# Side-chain requirements of a minibinder against a Rap1a domain protein

The site on this target, a Rap1a immunity protein domain-containing protein from Gammaproteobacteria, mixes hydrophobic side chains with very small residues and charged groups. A binder must cover this uneven, largely helical surface without leaving charges buried and unpaired. All structures and outcomes here were computed, and none was tested experimentally.

Target sequence: MNVRLLATTLVTLLLTLHATSAIALTMKQVSDICHSSSSECSDHPIIRAYVGGALDLLATLDERTDYLGKVYCKKPKELFDVPTIIRFMELRSEQYATDNAMLVLVRYLEEHGGCKP

Starting binder sequence: QRLSDEEFLELLKSAVSAVVDGSGYNREALERYLEIAFSYFERFADNEGSPEARAFLWGFRSAFELVVDRDQ

Predicted complex (target, then binder):
């Protein structure tokens, strides 16, 4: 099936290449990117894409696995408002400057995800 | 930029889904196979992707790394 072919191809590629791990942005780096532009951080196309990608992974894992546990209970349509999440992260950028930006994103989902009674 | 961002994202989501299914939902296998998939898509994005597509993949992978490294 396509999965076995895909896995075999991907393993061969790994053996022939040095895969480098992506380093997640810190909140300072997110803030620096935002301040390099005159537009609002929540409108920055790179920051929107970055947050959007993270949310898409989280939604995929939530849909297909139990890896996340109960981080959020609301539907993604109601919770995954990218501009709102970016504004939340920006407000906390100094507090979490050296922290992984994804940690701050997850804190938003925990606070607003609607799981608590 | 040979693929549209939409085509790239669709391929990425498809590949991730196939890896999740093929891992037998074993966490260790999932982690290994997703790292391979990410490496493949990173090379493609670097050569063919828009800045936005590269940022999307980077965020996608960054969230996965957090999930894997989270002390739970």
């Amino acid at each position: 099936m396509n999965v076995r072919l895909l896995a075999t191809t991907l393993v061969t590629l790994l053996l022939t290449l040095h895969a480098t791990s992506a380093i997640a942005l810190t909140m300072k780096q997110v803030s620096d990117i935002c301040h390099s532009s005159s537009s609002e951080c929540s409108d920055h196309p790179i920051i929107r894409a970055y947050v959007g990608g993270a949310l898409d992974l989280l939604a995929t894992l939530d849909e297909r696995t139990d890896y996340l546990g109960k981080v959020y209970c609301k539907k993604p349509k109601e919770l995954f408002d990218v501009p709102t999440i970016i504004r939340f992260m920006e407000l906390r950028s100094e507090q979490y400057a050296t922290d992984n930006a994804m940690l701050v994103l997850v804190r938003y989902l925990e606070e607003h995800g609607g799981c608590k009674p | 930029q040979r693929l549209s961002d939409e085509e790239f994202l669709e391929l990425l989501k498809s590949a991730v889904s196939a890896v999740v299914d093929g891992s037998g939902y074993n966490r260790e296998a999932l982690e290994r196979y997703l790292e391979i998939a990410f490496s493949y898509f990173e090379r493609f994005a670097d050569n063919e992707g828009s800045p936005e597509a590269r940022a999307f993949l980077w965020g996608f992978r960054s969230a996965f790394e957090l999930v894997v490294d989270r002390d739970q």

The 72-residue binder met the target mainly through helix 3, with further contacts from helices 1 and 2. Each variant was made from, and compared with, the best design so far.

## Helix 3 and the loop after helix 1

Alanine 55 to tryptophan altered a helix 3 residue that rested against target Ile46 and Ala49. It rendered the binder less potent in the prediction. The indole reached target Leu25, Ile33, Ile46 and Tyr50, but binder Trp58 lost target Leu25, and binder Arg27 lost its backbone hydrogen bond to target Tyr67. The added bulk seemed to displace existing contacts.

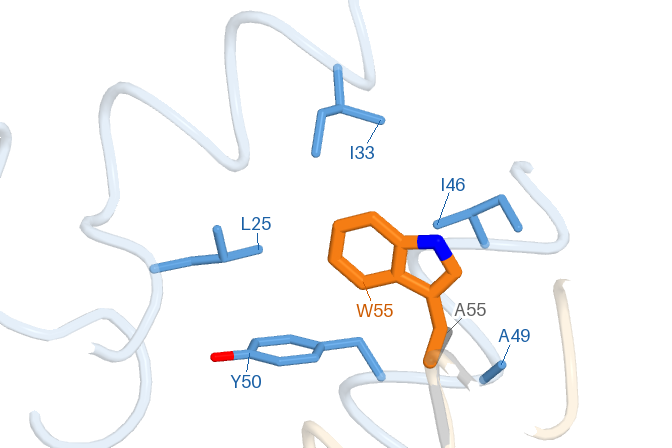
Alanine 55 to tryptophan near target Leu25, Ile46 and Tyr50, with the old side chain gray, the new one orange and target residues blue. Only one of the repeated predictions is pictured each time, with dashes for its possible hydrogen bonds; the text follows the consensus of the predictions, so the two can differ.

Phenylalanine 56 to isoleucine replaced a helix 3 ring lying over target Gly52, Gly53 and Asp56. This variant was predicted to bind far worse. It could not be placed reliably on the target, perhaps because a branched side chain fitted poorly into the surroundings left by the flat ring.

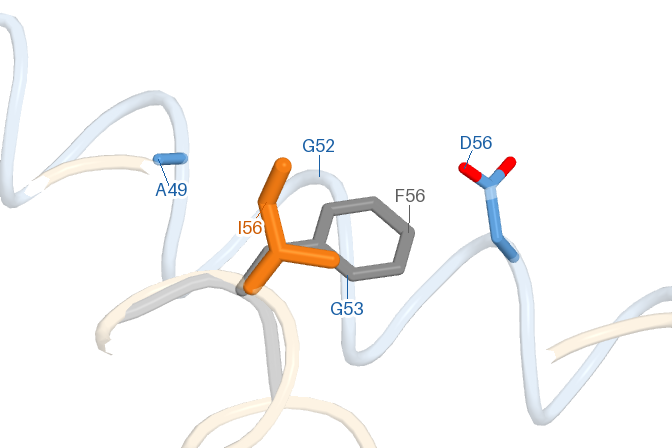
Phenylalanine 56 to isoleucine near target Ala49, Gly52, Gly53 and Asp56.

Tyrosine 25 to leucine changed a loop residue that only grazed target Arg64, Thr65 and Tyr67. Afterwards, predicted affinity stayed about level with the best design so far. The leucine settled against target Thr65, while binder Arg61 lost target Ala22. The ring apparently contributed little, and the substitution was not kept.

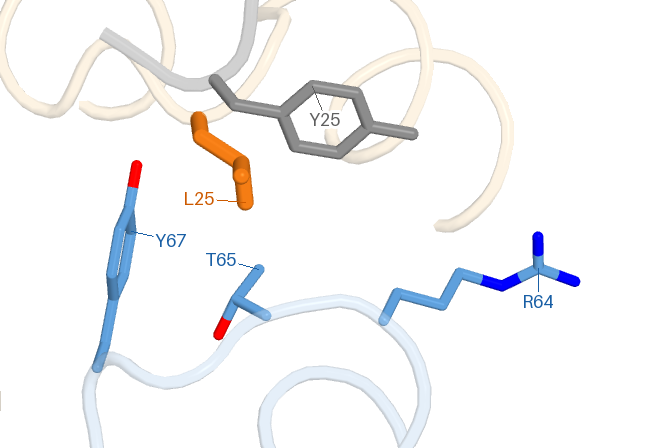
Tyrosine 25 to leucine near target Arg64, Thr65 and Tyr67.

Phenylalanine 56 to methionine put a flexible chain in place of the ring over target Gly52, Gly53 and Asp56. The result was a loss in predicted affinity. Methionine contacted target Ala49 instead, and binder Leu9 came against target Asp56. Binder Ser62 and Ala63 each lost some packing, suggesting that helix 3 had become less well seated.

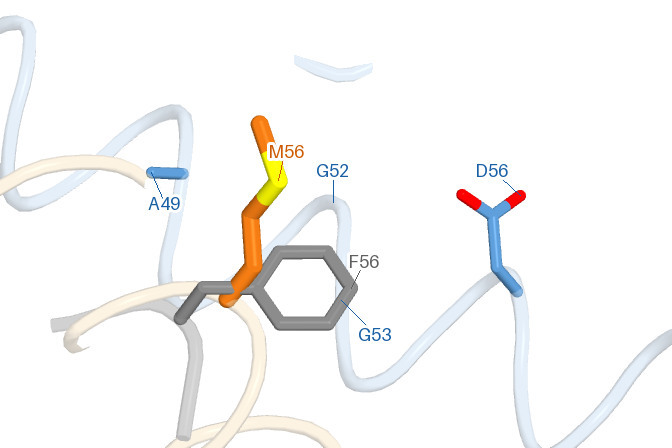
Phenylalanine 56 to methionine near target Ala49, Gly52, Gly53 and Asp56.

Alanine 63 to tyrosine enlarged a helix 3 residue nestled among target Ala54, Leu57 and Leu58. It was predicted to render the binder much less potent. No dependable binding arrangement emerged, most likely because a space suited to a methyl group could not hold a phenol ring.

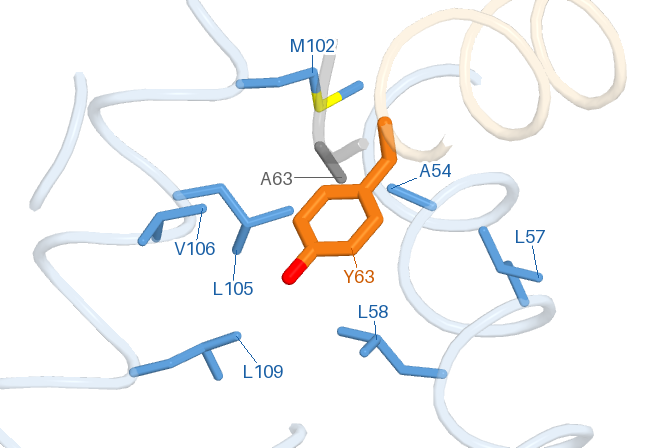
Alanine 63 to tyrosine near target Ala54, Leu57, Leu58 and Met102.

## The flanking helices and the middle of helix 3

Leucine 9 to alanine shortened a helix 1 residue that had no persistent target contact. The variant was predicted to bind better, and it became the best design so far. Ala9 also stayed clear of the target, but binder Ser17 now met target Arg64. The effect was presumably indirect, perhaps a change in how helix 1 settled.

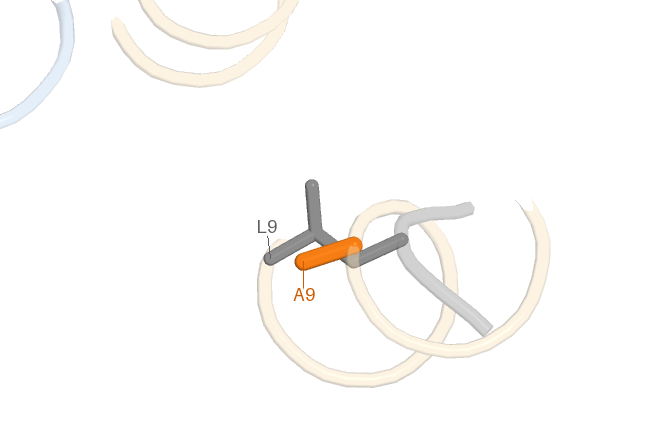
Leucine 9 to alanine, with no target residue close enough to be drawn.

Arginine 27 to proline, on the Ala9 design, changed a helix 2 residue whose backbone was hydrogen-bonded to target Tyr67. After this substitution, the binder was expected to lose affinity. Proline lay against Tyr67 without the hydrogen bond, consistent with its lack of a backbone NH.

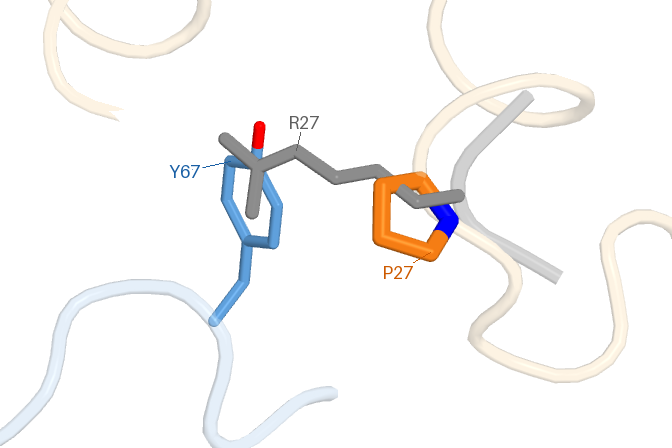
Arginine 27 to proline beside target Tyr67.

Phenylalanine 60 to lysine introduced a charge where a helix 3 ring had covered target Gly53, Asp56 and Leu57. Predicted affinity fell sharply. Lysine kept Gly53 and formed a salt bridge with Asp56, but lost Leu57, and several contacts elsewhere disappeared. The ion pair apparently could not repay the lost hydrophobic cover.

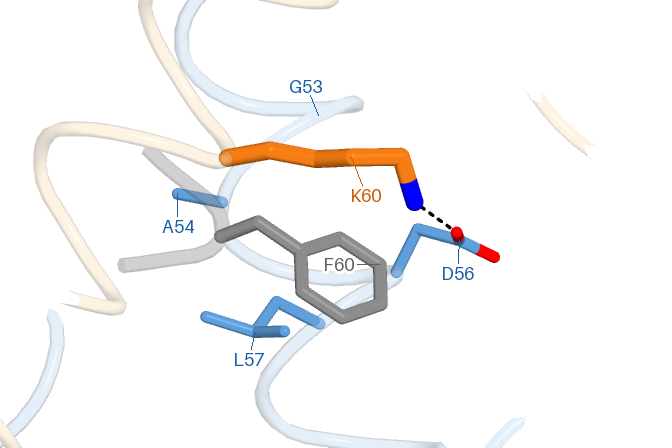
Phenylalanine 60 to lysine near target Gly53, Asp56 and Leu57.

Alanine 55 to leucine enlarged the helix 3 methyl group that now touched target Ile46. In the prediction, it rendered the binder far less potent. The variant found no trustworthy position on the target. Together with the tryptophan result, this suggested that the position had little spare room.

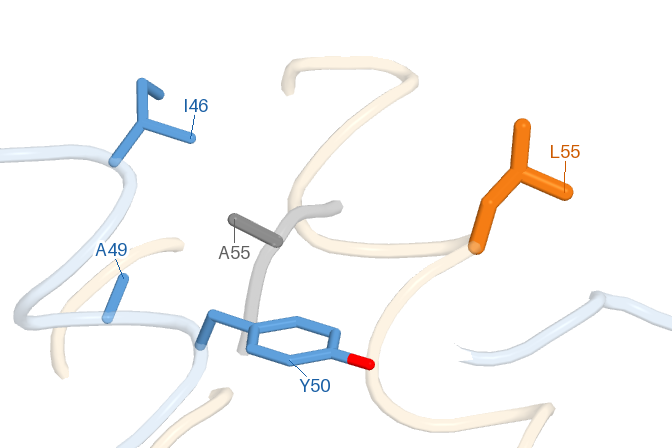
Alanine 55 to leucine near target Ile46, Ala49 and Tyr50, with the variant laid onto the earlier design's pose.

Serine 62 to isoleucine replaced a helix 3 residue that contacted target Ala24, Tyr50 and Met102 and was hydrogen-bonded to Tyr50. This variant was expected to bind worse. Isoleucine touched target Ala22, Ala24 and Met102 but lost Tyr50 entirely. Hydrophobic bulk seemed a poor exchange for a small hydroxyl with a partner.

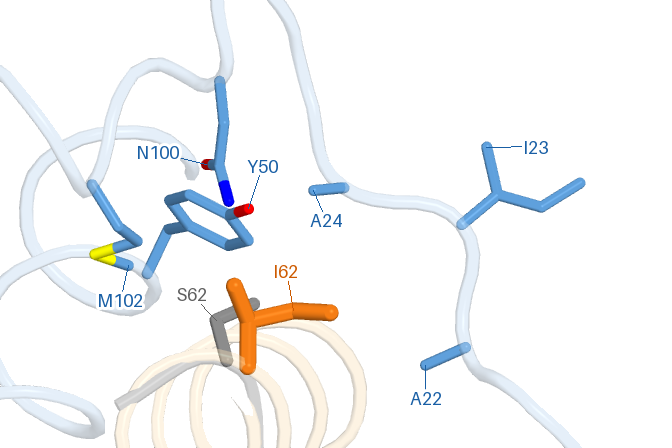
Serine 62 to isoleucine near target Ala22, Ala24, Tyr50 and Met102, with the old binder laid onto the new pose.

Arginine 27 to glutamine offered a neutral side chain at the helix 2 position bonded through its backbone to target Tyr67. Afterwards, modelled affinity was lower than for the best design so far. Glutamine merely brushed Tyr67, and binder Val20 lost target Arg64. Unlike proline, glutamine retained a backbone NH, so the arginine side chain may itself have helped position this edge.

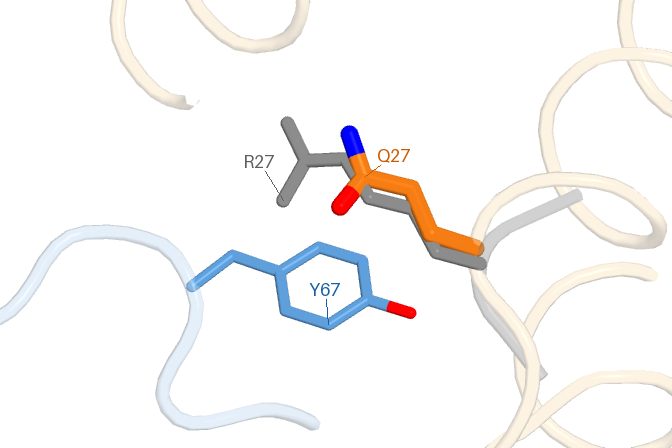
Arginine 27 to glutamine beside target Tyr67, with the old binder laid onto the new pose.

## The ends of helix 3 and neighbouring helix 2

Glutamate 52 to serine shortened a residue near the start of helix 3 that leaned on target Pro45. The outcome was a large loss in predicted affinity. Serine made only glancing contact with target Pro45, Ile46 and Ala49, and binder Val67 lost target Leu61. Glutamate had formed no salt bridge with the target, so its reach may have been what mattered.

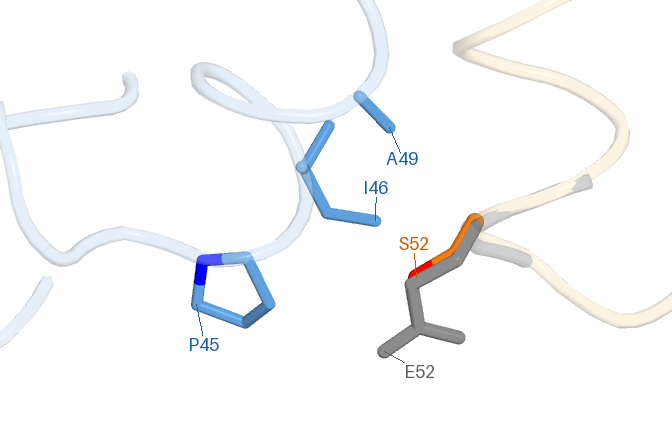
Glutamate 52 to serine near target Pro45, Ile46 and Ala49.

Leucine 66 to valine trimmed a residue late in helix 3 that sat against target Met102, Leu103 and Val106. It was predicted to render the binder much less potent. Valine no longer reached Val106, while binder Ala63 lost target Leu57 and binder Val67 lost target Leu61. Shorter and less suited to a helix, valine probably loosened this hydrophobic cluster.

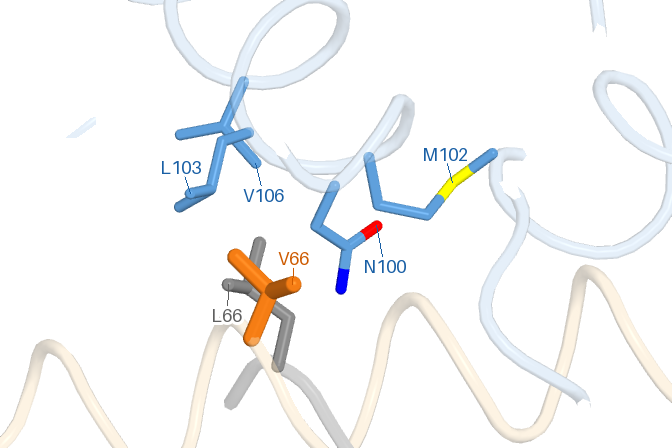
Leucine 66 to valine near target Met102, Leu103 and Val106.

Glutamate 42 to aspartate removed a methylene from a helix 2 residue with no lasting target contact. The variant was computed to bind far worse. Aspartate made no lasting contact either; binder Ala63 lost target Leu58, and binder Val67 gained target Tyr67. These changes did not explain so large an effect, although aspartate's lower helix propensity may have contributed.

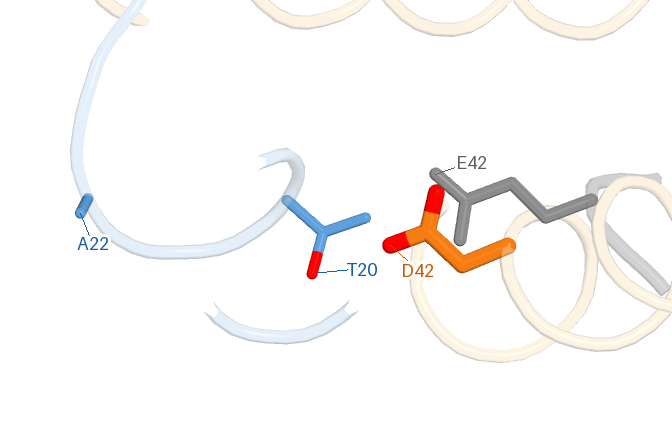
Glutamate 42 to aspartate near target Thr20 and Ala22.

## The target's central helix and the Arg64 edge

Phenylalanine 60 to histidine placed a smaller, polar ring over target Gly53, Asp56 and Leu57. After this substitution, expected affinity dropped far below that of the best design so far. Histidine touched the same residues, but binder Asp21 lost its salt bridge to target Arg64, and packing at that edge was rearranged. As with lysine, polarity seemed costly here.

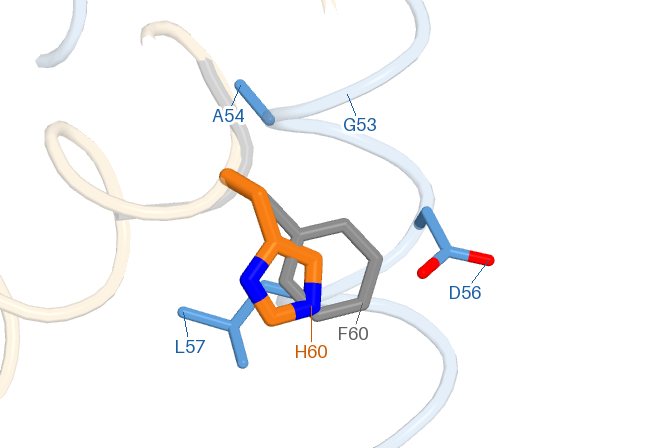
Phenylalanine 60 to histidine near target Gly53, Asp56 and Leu57.

Phenylalanine 56 to isoleucine, this time with Ala9 present, again removed the ring over target Gly52, Gly53 and Asp56. Predicted affinity rose, and the variant became the best design so far. Isoleucine contacted target Ala49, as did binder Glu52, although binder Ala55 lost target Ile46. On helix 1, Val16 gained target Thr60 and Val20 gained target Thr65. Only position 9 distinguished this from the earlier isoleucine variant, suggesting that the smaller Ala9 let the helices repack around Ile56.

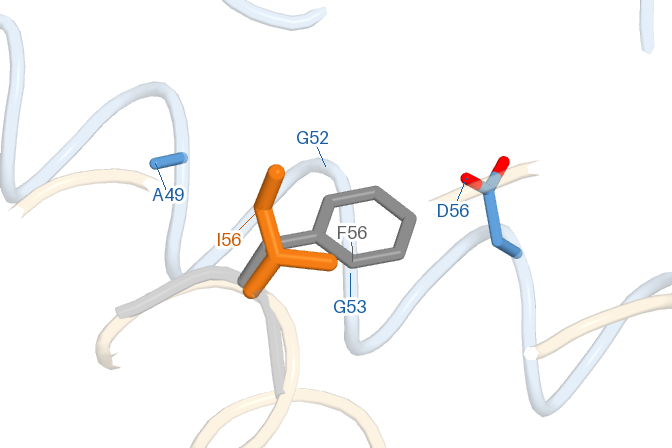
Phenylalanine 56 to isoleucine in the Ala9 design, near target Ala49, Gly52, Gly53 and Asp56.

Serine 62 to valine, on the design with Ala9 and Ile56, removed the hydroxyl bonded to target Tyr50 from a residue that also touched target Ala24 and Met102. It rendered the binder far less potent in the prediction. Valine kept only Met102, the binder shifted, and its Arg27 left target Tyr67. Like isoleucine, valine was branched and unable to make the hydrogen bond, and either feature could have been responsible.

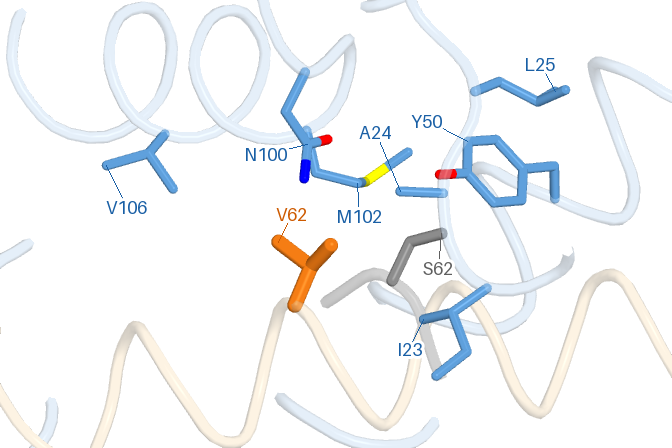
Serine 62 to valine near target Ala24, Tyr50 and Met102.

Valine 20 to isoleucine lengthened a helix 1 residue resting on target Thr65. This variant was predicted to bind about equally well and was not kept. Isoleucine touched target Arg64 as well as Thr65, but extra contact at this edge seemed to add little.

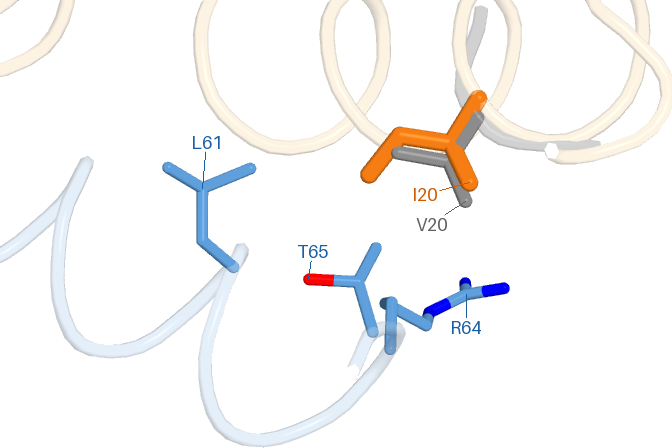
Valine 20 to isoleucine near target Leu61, Arg64 and Thr65.

## The interface as a whole

The best design overall carried leucine 9 to alanine and phenylalanine 56 to isoleucine. It was predicted to bind far better than the starting binder, and its interface was modelled with confidence.

Final binder sequence: QRLSDEEFAELLKSAVSAVVDGSGYNREALERYLEIAFSYFERFADNEGSPEARAILWGFRSAFELVVDRDQ

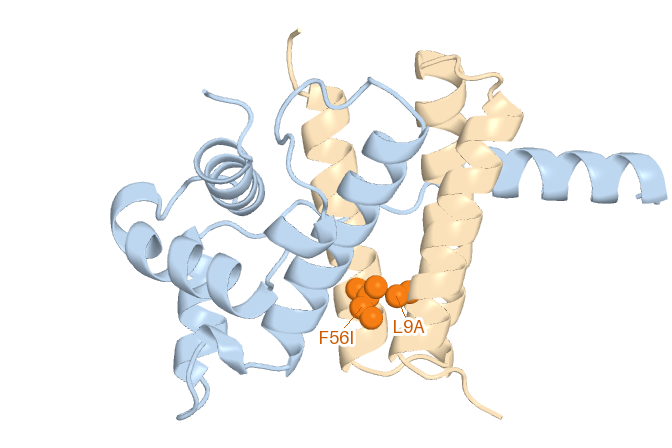
The final complex, with the target pale blue, the binder pale orange and the side chains that differ from the start as orange spheres.

The predictions favored a closely seated helix 3 with small residues at binder positions 55 and 63, facing target Ala49 and Tyr50 and target Ala54, Leu57 and Leu58, respectively. They favored a nonpolar ring at 60 over target Gly53 and Leu57, serine's hydroxyl at 62 for target Tyr50, and leucine's reach at 66 for target Met102, Leu103 and Val106. Binder Trp58, Phe64 and Val67 completed this face but were not varied.

At the margins, the predictions preferred binder Glu52 against target Pro45 and binder Arg27 against target Tyr67, and the final design retained the salt bridge from binder Asp21 to target Arg64. Isoleucine at 56 was favored only alongside alanine at 9, while positions 20 and 25 tolerated the hydrophobic replacements tried. The changes to avoid, by these predictions, were bulk at 55 or 63, polarity at 60, branched hydrophobic residues at 62, and shorter side chains at 52, 66 or even 42, which made no lasting contact with the target.